The starting design is a 92-residue minibinder against a UBC core domain-containing protein from Agaricomycetes.

Target sequence: MTHWNGTIIGPGQTVHENRIYSLRIDCGETYPDDPPTVRFISRVNLPFVNQSNGVVERSKLNVLVNWTRSESIETLLVSIRREMASFNNRKLPQPPEGSTF

Starting sequence: SLYERARAFLDEQSENVIKAVPAGGPGDPDANRARARLYRRFRRQARALLREVEAFYRAHPGDRHHRQFRGFIRFLRQLIETLRAQIRLLLQ

A model of the two together, with the target as the first chain:
């Protein structure tokens, strides 16, 4: 089991702009055959993030649904950031900056 | 302009994500040192920009981008602290 600290810089031209998001990423012993678990520490309103605890729900994020051993922590974080900029997510009302789960 | 350069810095960082293993993780020491060198470069760039933006912000309270500069300052300070913490984790 390895524990990673992840950071996503909110994409420009979105409600996430100029925000820094902290995440906890835990790689189990079967990583990278199985995906890591990912939890936002910084509050964020996204359809694939559980609003009670910040957990990224595997069934709701395509990179996790379609996980292969060629993915990495970096490609996962890049995919999450790309989803933050998507048409459906780029204007979602967000909690106050600096709030945490 | 300074505003445009600050925006360009933020846009350049738009594809970057920052990660580090905790102390004592499975990392390769050479790979960790290489990543720490990259993060030190980012931190130096952010510090230099922060000094310029802070000086301009204080000197020009009437600037049309004054509010945006305040936001840039807050973001740059957070980024610098994040990079410092990640470098410490990589080099423990």
């Amino acid at each position: 089991m390895t524990h990673w600290n992840g950071t996503i810089i909110g994409p420009g031209q979105t409600v996430h702009e100029n925000r820094i998001y902290s995440l906890r990423i835990d790689c189990g012993e079967t990583y990278p055959d199985d995906p890591p678990t990912v939890r936002f520490i910084s509050r964020v309103n996204l359809p694939f993030v559980n609003q009670s605890n910040g957990v990224v729900e595997r069934s709701k994020l395509n990179v996790l649904v379609n996980w292969t051993r060629s993915e990495s922590i970096e490609t996962l974080l890049v995919s999450i950031r790309r989803e933050m900029a998507s048409f459906n997510n780029r204007k979602l009302p967000q909690p106050p900056e600096g709030s945490t789960f | 302009s300074l505003y445009e350069r600050a925006r360009a810095f933020l846009d350049e960082q738009s594809e970057n994500v920052i990660k580090a293993v905790p102390a004592g993780g499975p990392g390769d020491p050479d790979a960790n040192r290489a990543r720490a060198r990259l993060y030190r470069r980012f931190r130096r760039q952010a510090r230099a920009l922060l000094r310029e933006v802070e000086a301009f912000y204080r000197a020009h309270p009437g600037d049309r981008h004054h509010r945006q500069f305040r936001g840039f300052i807050r973001f740059l300070r957070q980024l610098i602290e994040t990079l410092r913490a990640q470098i410490r984790l990589l080099l423990q």

All structures and outcomes here are computed predictions, not measurements.

The binder's third helix sets Phe75 against target Ile9, Asn18 and Ile20, and Leu79 against target Ile20, while its Arg74 forms a salt bridge with target Glu97. In the first helix, Ser14 makes a backbone hydrogen bond to target Arg81. In the following loop, Pro22 rests on target Trp4.

## Variant 1: P22N+L79V

Binder Pro22 lies on target Trp4, and binder Leu79 on target Ile20. Relative to the start, P22N+L79V keeps predicted affinity near baseline, so the start remains the parent sequence. Asn22 still meets the tryptophan, while the shorter Val79 only grazes the target. Binder Arg74 loses its salt bridge, which new hydrogen bonds from binder Arg7 and Asp11 may offset.

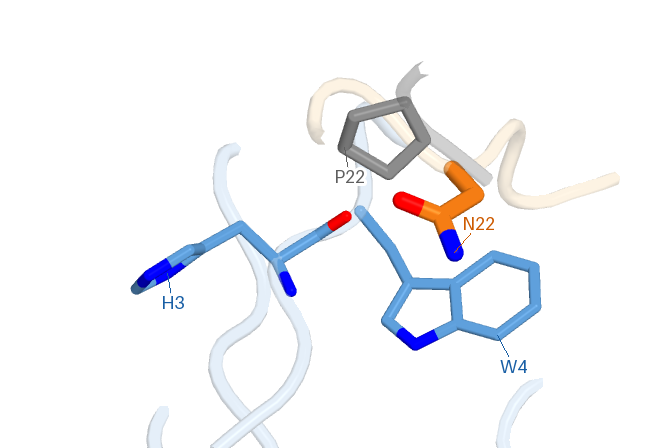
P22N beside target His3 and Trp4, with the old side chain gray, the new one orange and target residues blue. Here and below, any dashes link polar atoms that lie close in one sampled model; the description keeps to bonds found in a majority of the models.

## Variant 2: A20G+L79M

Ala20 in the binder loop brushes target Trp4 and Asn5, and Leu79 contacts target Ile20. The predicted binding call for A20G+L79M is a loss. No reliable pose emerges, so contacts cannot explain it, though glycine may loosen the loop.

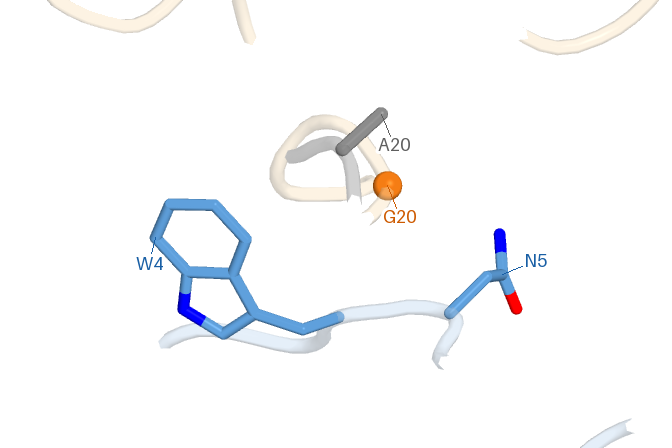
A20G beside target Trp4 and Asn5.

## Variant 3: L10T+R74K+F75V

Leu10 in the binder's first helix skims target Asn18, Arg74 pairs with target Glu97, and Phe75 covers target Ile9, Asn18 and Ile20. Taken together, the edits appear to strongly disfavor modelled binding. The binder cannot be placed with confidence, and no single edit can be blamed.

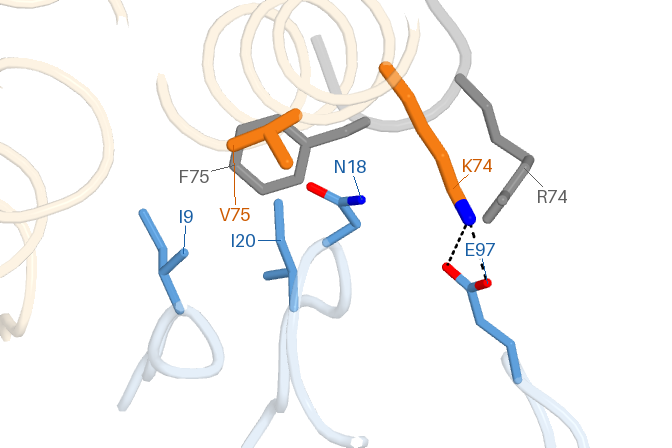
F75V and R74K with target Ile9, Asn18, Ile20 and Glu97.

## Variant 4: A20P+A23E

In the binder loop, Ala20 only grazes target Trp4 and Asn5, and Ala23 has no stable contact. Against the parent sequence, A20P+A23E greatly raises predicted affinity, and both edits carry forward. Pro20 nestles against target Trp4, Ile73 and Glu74, between a strand and a helix. Glu23 lies along target His3, Trp4 and Asn5, pairing backbones with His3, and binder Leu89 gains contact with target Asn5. Proline may stiffen the loop in a shape that suits this strand, but the two contributions are not separated.

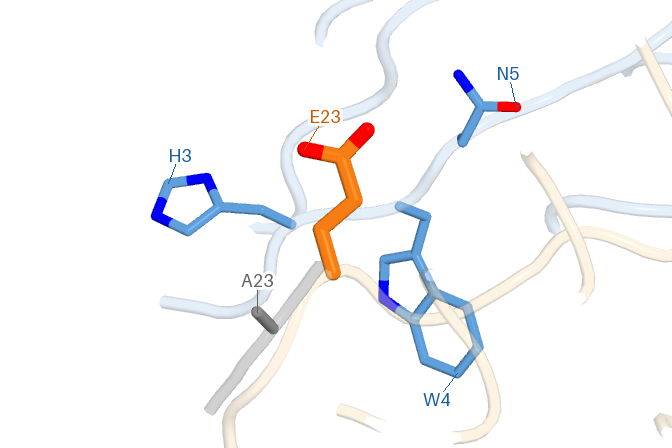
A23E by target His3, Trp4 and Asn5, with the old binder laid onto the new pose.

## Variant 5: P22V+E23W

Binder Pro22 and Glu23 both touch target Trp4, and Glu23 also meets target His3 and Asn5. The computed call for P22V+E23W is a large loss. Val22 keeps its contact, but Trp23 gives up target Asn5 and the backbone bond to His3. The bulky ring may pull the loop off the strand.

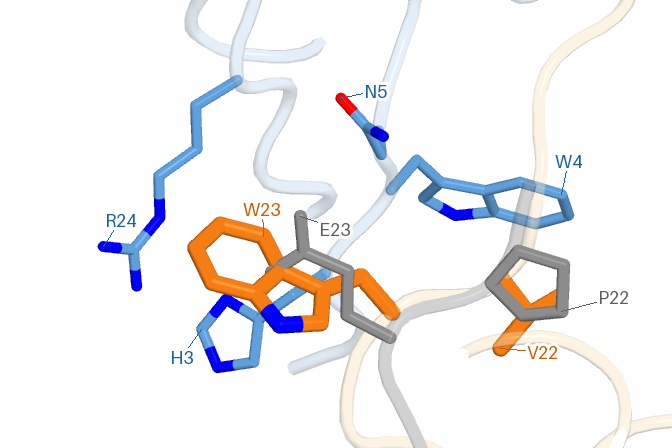
E23W and P22V with target His3, Trp4, Asn5 and Arg24.

## Variant 6: P20M+P22L

Both binder prolines rest on target Trp4, with Pro20 also against target Ile73 and Glu74. As a pair, the edits are predicted to disfavor binding strongly. The replacements keep those partners, and Leu22 adds target Thr2. Contacts elsewhere rearrange, with binder Val17 leaving target Thr7 and binder Glu23 leaving target Trp4. Hydrophobic contact may be a poor substitute for proline's backbone restraint.

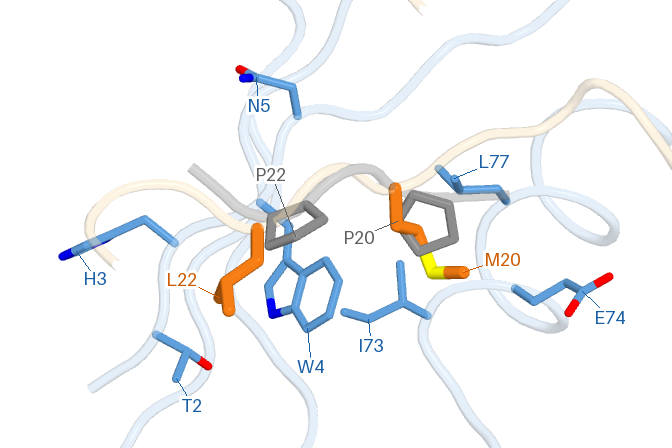
P20M and P22L with target Thr2, Trp4, Ile73 and Glu74.

## Variant 7: I18L+Q86F+L89A

Ile18 ends the binder's first helix against target Glu74 and Leu77. In its third helix, Gln86 hydrogen-bonds to target Thr7 and Leu89 touches target Asn5. Compared with the parent sequence, the edits sharply lower predicted affinity. Leu18 makes only glancing contact, Phe86 trades the hydrogen bond for packing, and Ala89 loses steady contact. Any of these could contribute.

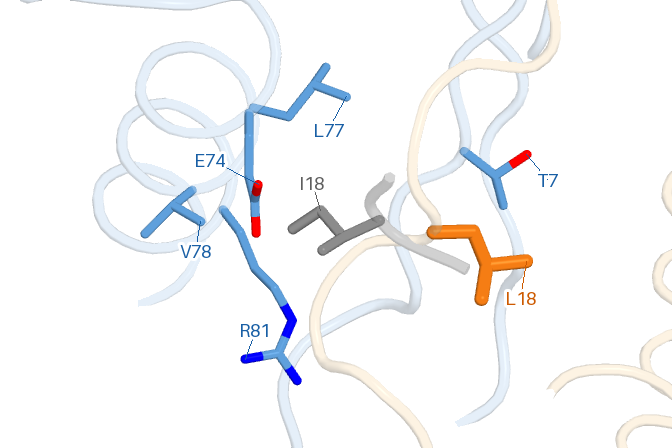
I18L with target Thr7, Glu74 and Leu77.

## Variant 8: S14A+V21P+P22A

Binder Ser14 now touches target Ile9, Val21 pairs backbones with target Asn5, and Pro22 sits on target Trp4. The predicted call is a large loss. Ala14 makes a backbone hydrogen bond to target Arg81 and Ala22 retains the tryptophan, but Pro21 loses the backbone pairing. Proline has no amide hydrogen to donate, which plausibly makes it a poor fit here.

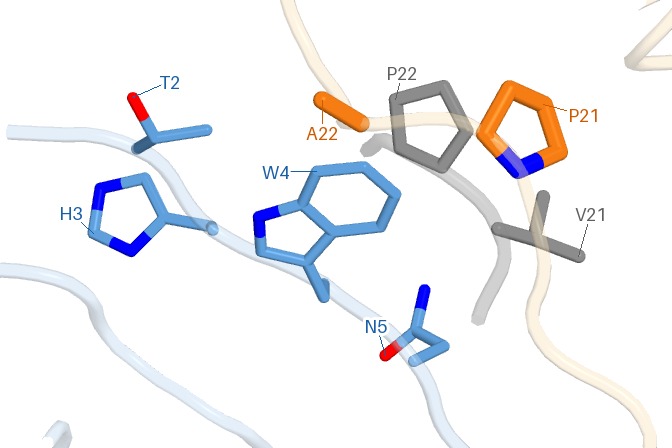
P22A and V21P with target Trp4 and Asn5.

## Variant 9: P20A+G71D+R74P

Binder Pro20 contacts target Trp4, Ile73 and Glu74. In the third helix, Gly71 skims target Asn18 and Arg74 pairs with target Glu97. Together, the edits appear to weigh heavily against modelled binding. Ala20 keeps only the tryptophan, Asp71 stays marginal, and Pro74 loses the salt bridge. Reduced loop packing and a proline-strained helix are both plausible causes.

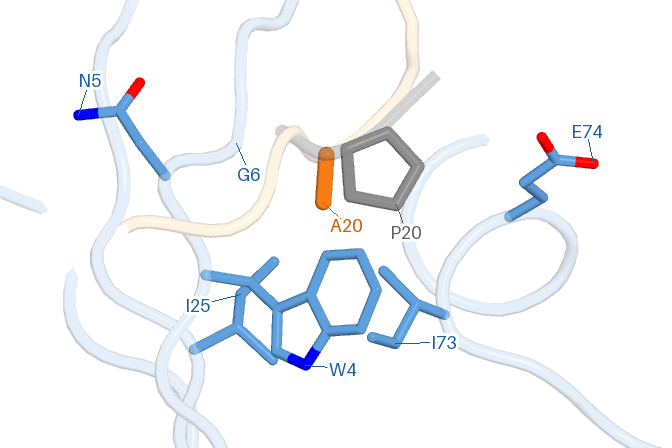
P20A with target Trp4, Ile73 and Glu74.

## Variant 10: V17Q+E23M+F75G

Val17 in the binder's first helix lies on target Thr7 and Ile9, Glu23 follows target His3 through Asn5, and Phe75 covers target Ile9, Asn18 and Ile20. Predicted affinity falls far below that of the parent sequence. Met23 preserves the loop's contacts and adds target Arg24, but Gln17 and Gly75 both lose target Ile9, and glycine hardly reaches its other partners. Uncovering this hydrophobic patch is a likely cost.

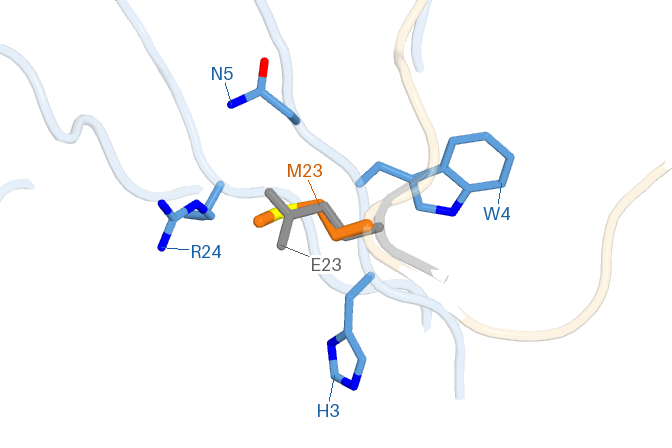
E23M with target His3, Trp4, Asn5 and Arg24.

## Variant 11: S14Q+V17Y

Binder Ser14 and Val17 share target Ile9, and Val17 also meets target Thr7. The computed call for S14Q+V17Y is a large loss. Those contacts survive and Gln14 adds a hydrogen bond to target Arg81, but binder Ile18 leaves target Leu77. The larger side chains may prop the helix away from the surface.

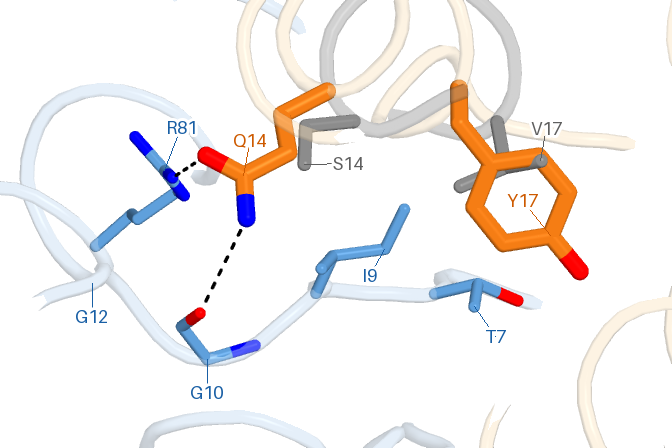
V17Y and S14Q with target Thr7, Ile9 and Arg81.

## Variant 12: I18F+K19F

Binder Ile18 rests on target Glu74 and Leu77, while Lys19 in the loop brushes that glutamate. In combination, the edits are expected to disfavor binding strongly. Phe18 switches to target Thr7 and Ile9, and Phe19 settles on target Glu74. Binder Val17, Pro20 and Leu89 each lose a contact, suggesting that the rings together disturb the fit.

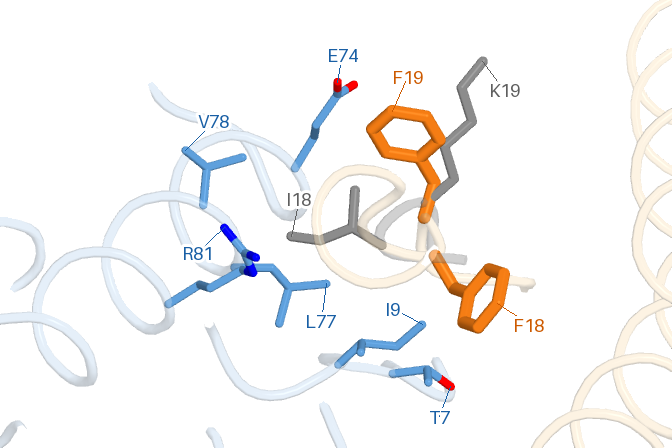
I18F and K19F with target Thr7, Ile9, Glu74 and Leu77.

## Variant 13: L10N+P20I

Binder Leu10 grazes target Ile9 and Asn18, and Pro20 sits against target Trp4, Ile73 and Glu74. With the parent sequence as baseline, L10N+P20I greatly lowers predicted affinity. Asn10 hydrogen-bonds to target Asn18 and Ile20 adds target Leu77, but the pose shifts, and binder Val17, Glu23 and Leu89 lose strand contacts. The local gains seem to cost the wider fit.

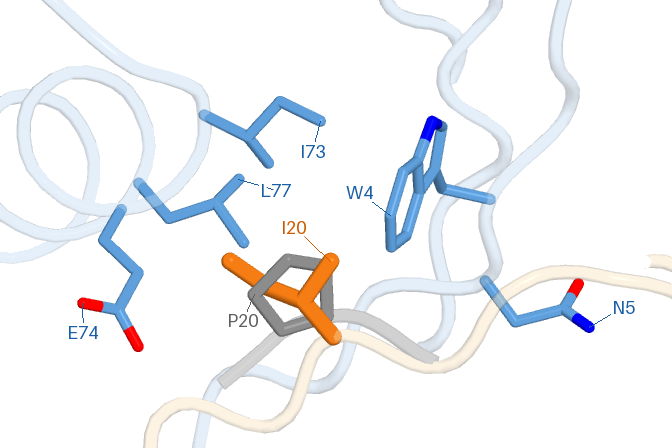
P20I with target Trp4, Ile73, Glu74 and Leu77.

## Variant 14: E23G+Q78A

Binder Glu23 runs along target His3 through Asn5. Gln78, in the third helix, touches target Ile20 and hydrogen-bonds to target Glu97. The predicted call is a large loss. Gly23 retains only its backbone bond, and Ala78 scarcely reaches the isoleucine. Lost side-chain contacts and a floppier loop may both matter.

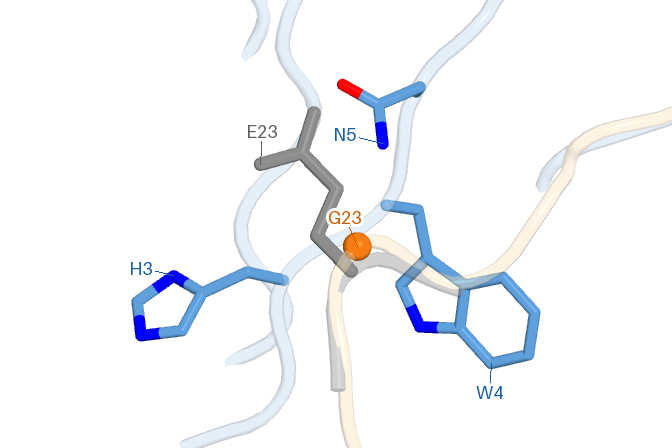
E23G with target His3, Trp4 and Asn5.

## Variant 15: S14A+F75V

Binder Ser14 and Phe75 both contact target Ile9, with Phe75 also on target Asn18 and Ile20. As a pair, the edits appear to favor modelled binding, and they join the parent sequence. Ala14 stays on target Ile9, while Val75 keeps target Asn18 and Ile20. Binder Ile18, Glu23 and Gln78 gain contacts, so the smaller side chains may let the helices settle more closely.

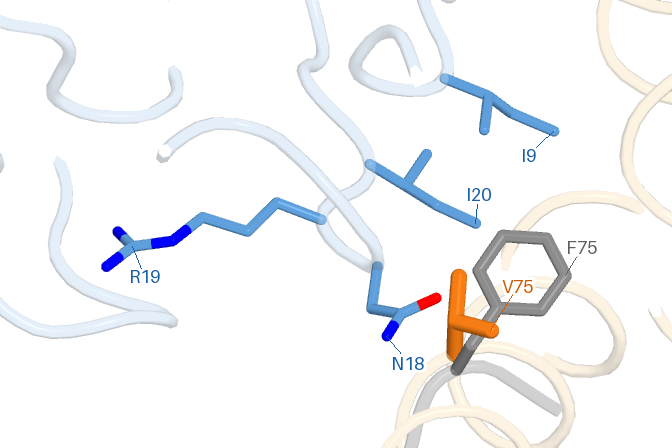
F75V with target Ile9, Asn18 and Ile20.

## Variant 16: L10R+V17L+Q78A

Binder Leu10 skims target Ile9 and Asn18, Val17 lies on target Thr7 and Ile9, and Gln78 hydrogen-bonds to target Glu97 and the target Ile20 backbone. The edits raise predicted affinity over the parent sequence and carry forward. Arg10 forms a salt bridge with target Glu17 and a hydrogen bond to target Asn18. Leu17 rests on target Thr7, and Ala78 on target Ile20. Arginine's reach and charge suit this polar target loop and may outweigh the lost glutamine bonds, though its effect is not isolated.

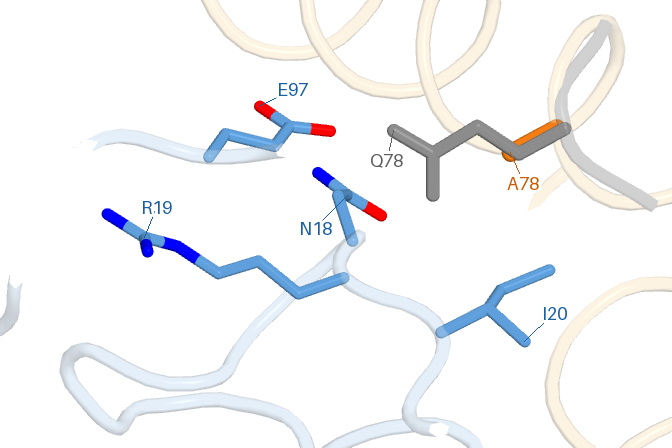
Q78A with target Ile20 and Glu97.

## Variant 17: I18F+P22L

Binder Ile18 now contacts target Glu74, Leu77 and Val78, and Pro22 remains on target Trp4. Taken together, the edits appear binding-neutral in the prediction, so the parent sequence stands. Phe18 lies on target Leu77, Val78 and Arg81, and Leu22 on target Thr2 and Trp4. Their earlier losses may therefore reflect the accompanying edits or the different parent sequence.

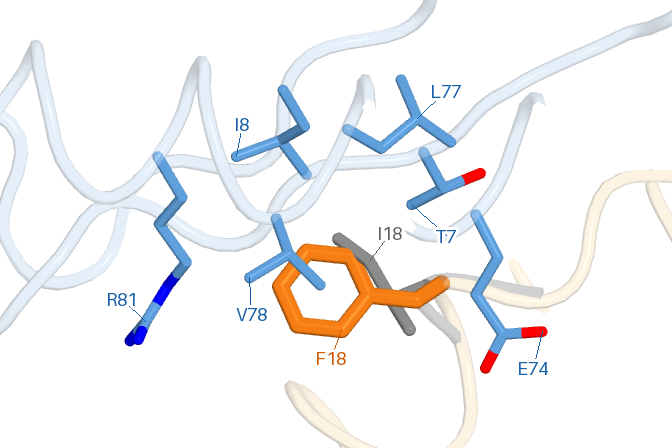
I18F with target Glu74, Leu77, Val78 and Arg81.

## The resulting design

Variant 16 is the best overall, with a confidently modelled interface and much stronger predicted binding than the start. It carries L10R+S14A+V17L+A20P+A23E+F75V+Q78A.

Final sequence: SLYERARAFRDEQAENLIKPVPEGGPGDPDANRARARLYRRFRRQARALLREVEAFYRAHPGDRHHRQFRGFIRVLRALIETLRAQIRLLLQ

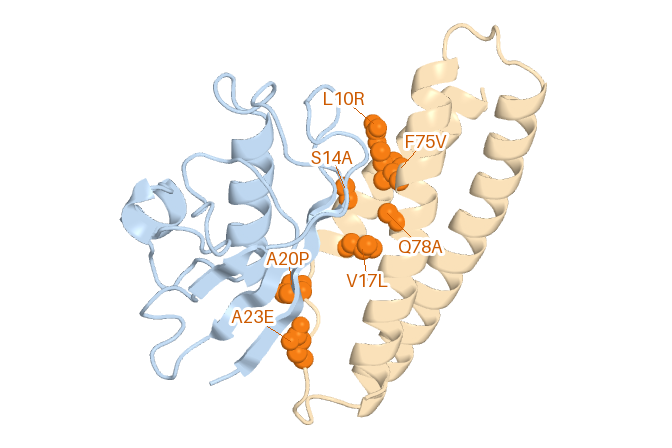
The final complex, with the target pale blue, the binder pale orange and side chains that differ from the start as orange spheres.

The predictions favor a restrained binder loop along the target strand from His3 to Asn5. Binder Pro20 fits against target Trp4, Ile73 and Glu74, while binder Val21 and Glu23 supply backbone hydrogen bonds, and Glu23 also forms a salt bridge with target Arg24. Binder position 22 seems more tolerant.

On the binder helices, they favor compact nonpolar residues over target Ile9 and Ile20, namely Ala14, Val75 and Ala78, supported by binder Leu79 and Thr82. Aliphatic Leu17 and Ile18 cover target Thr7 and the target helix, respectively. Binder Arg10 and Arg74 meet target Glu17 and Glu97 with positive charge, and binder Gln86 hydrogen-bonds to target Asn5 and Thr7, with binder Leu89 alongside.

Because every variant combines edits, these preferences are inferences, and context matters: S14A, F75V and Q78A each appear in both predicted gains and losses. The predictions argue against replacing binder Pro20 or Glu23, placing proline at 21 or 74, placing glycine at 20, 23 or 75, and crowding the neighboring pairs 14 and 17 or 18 and 19 with large side chains.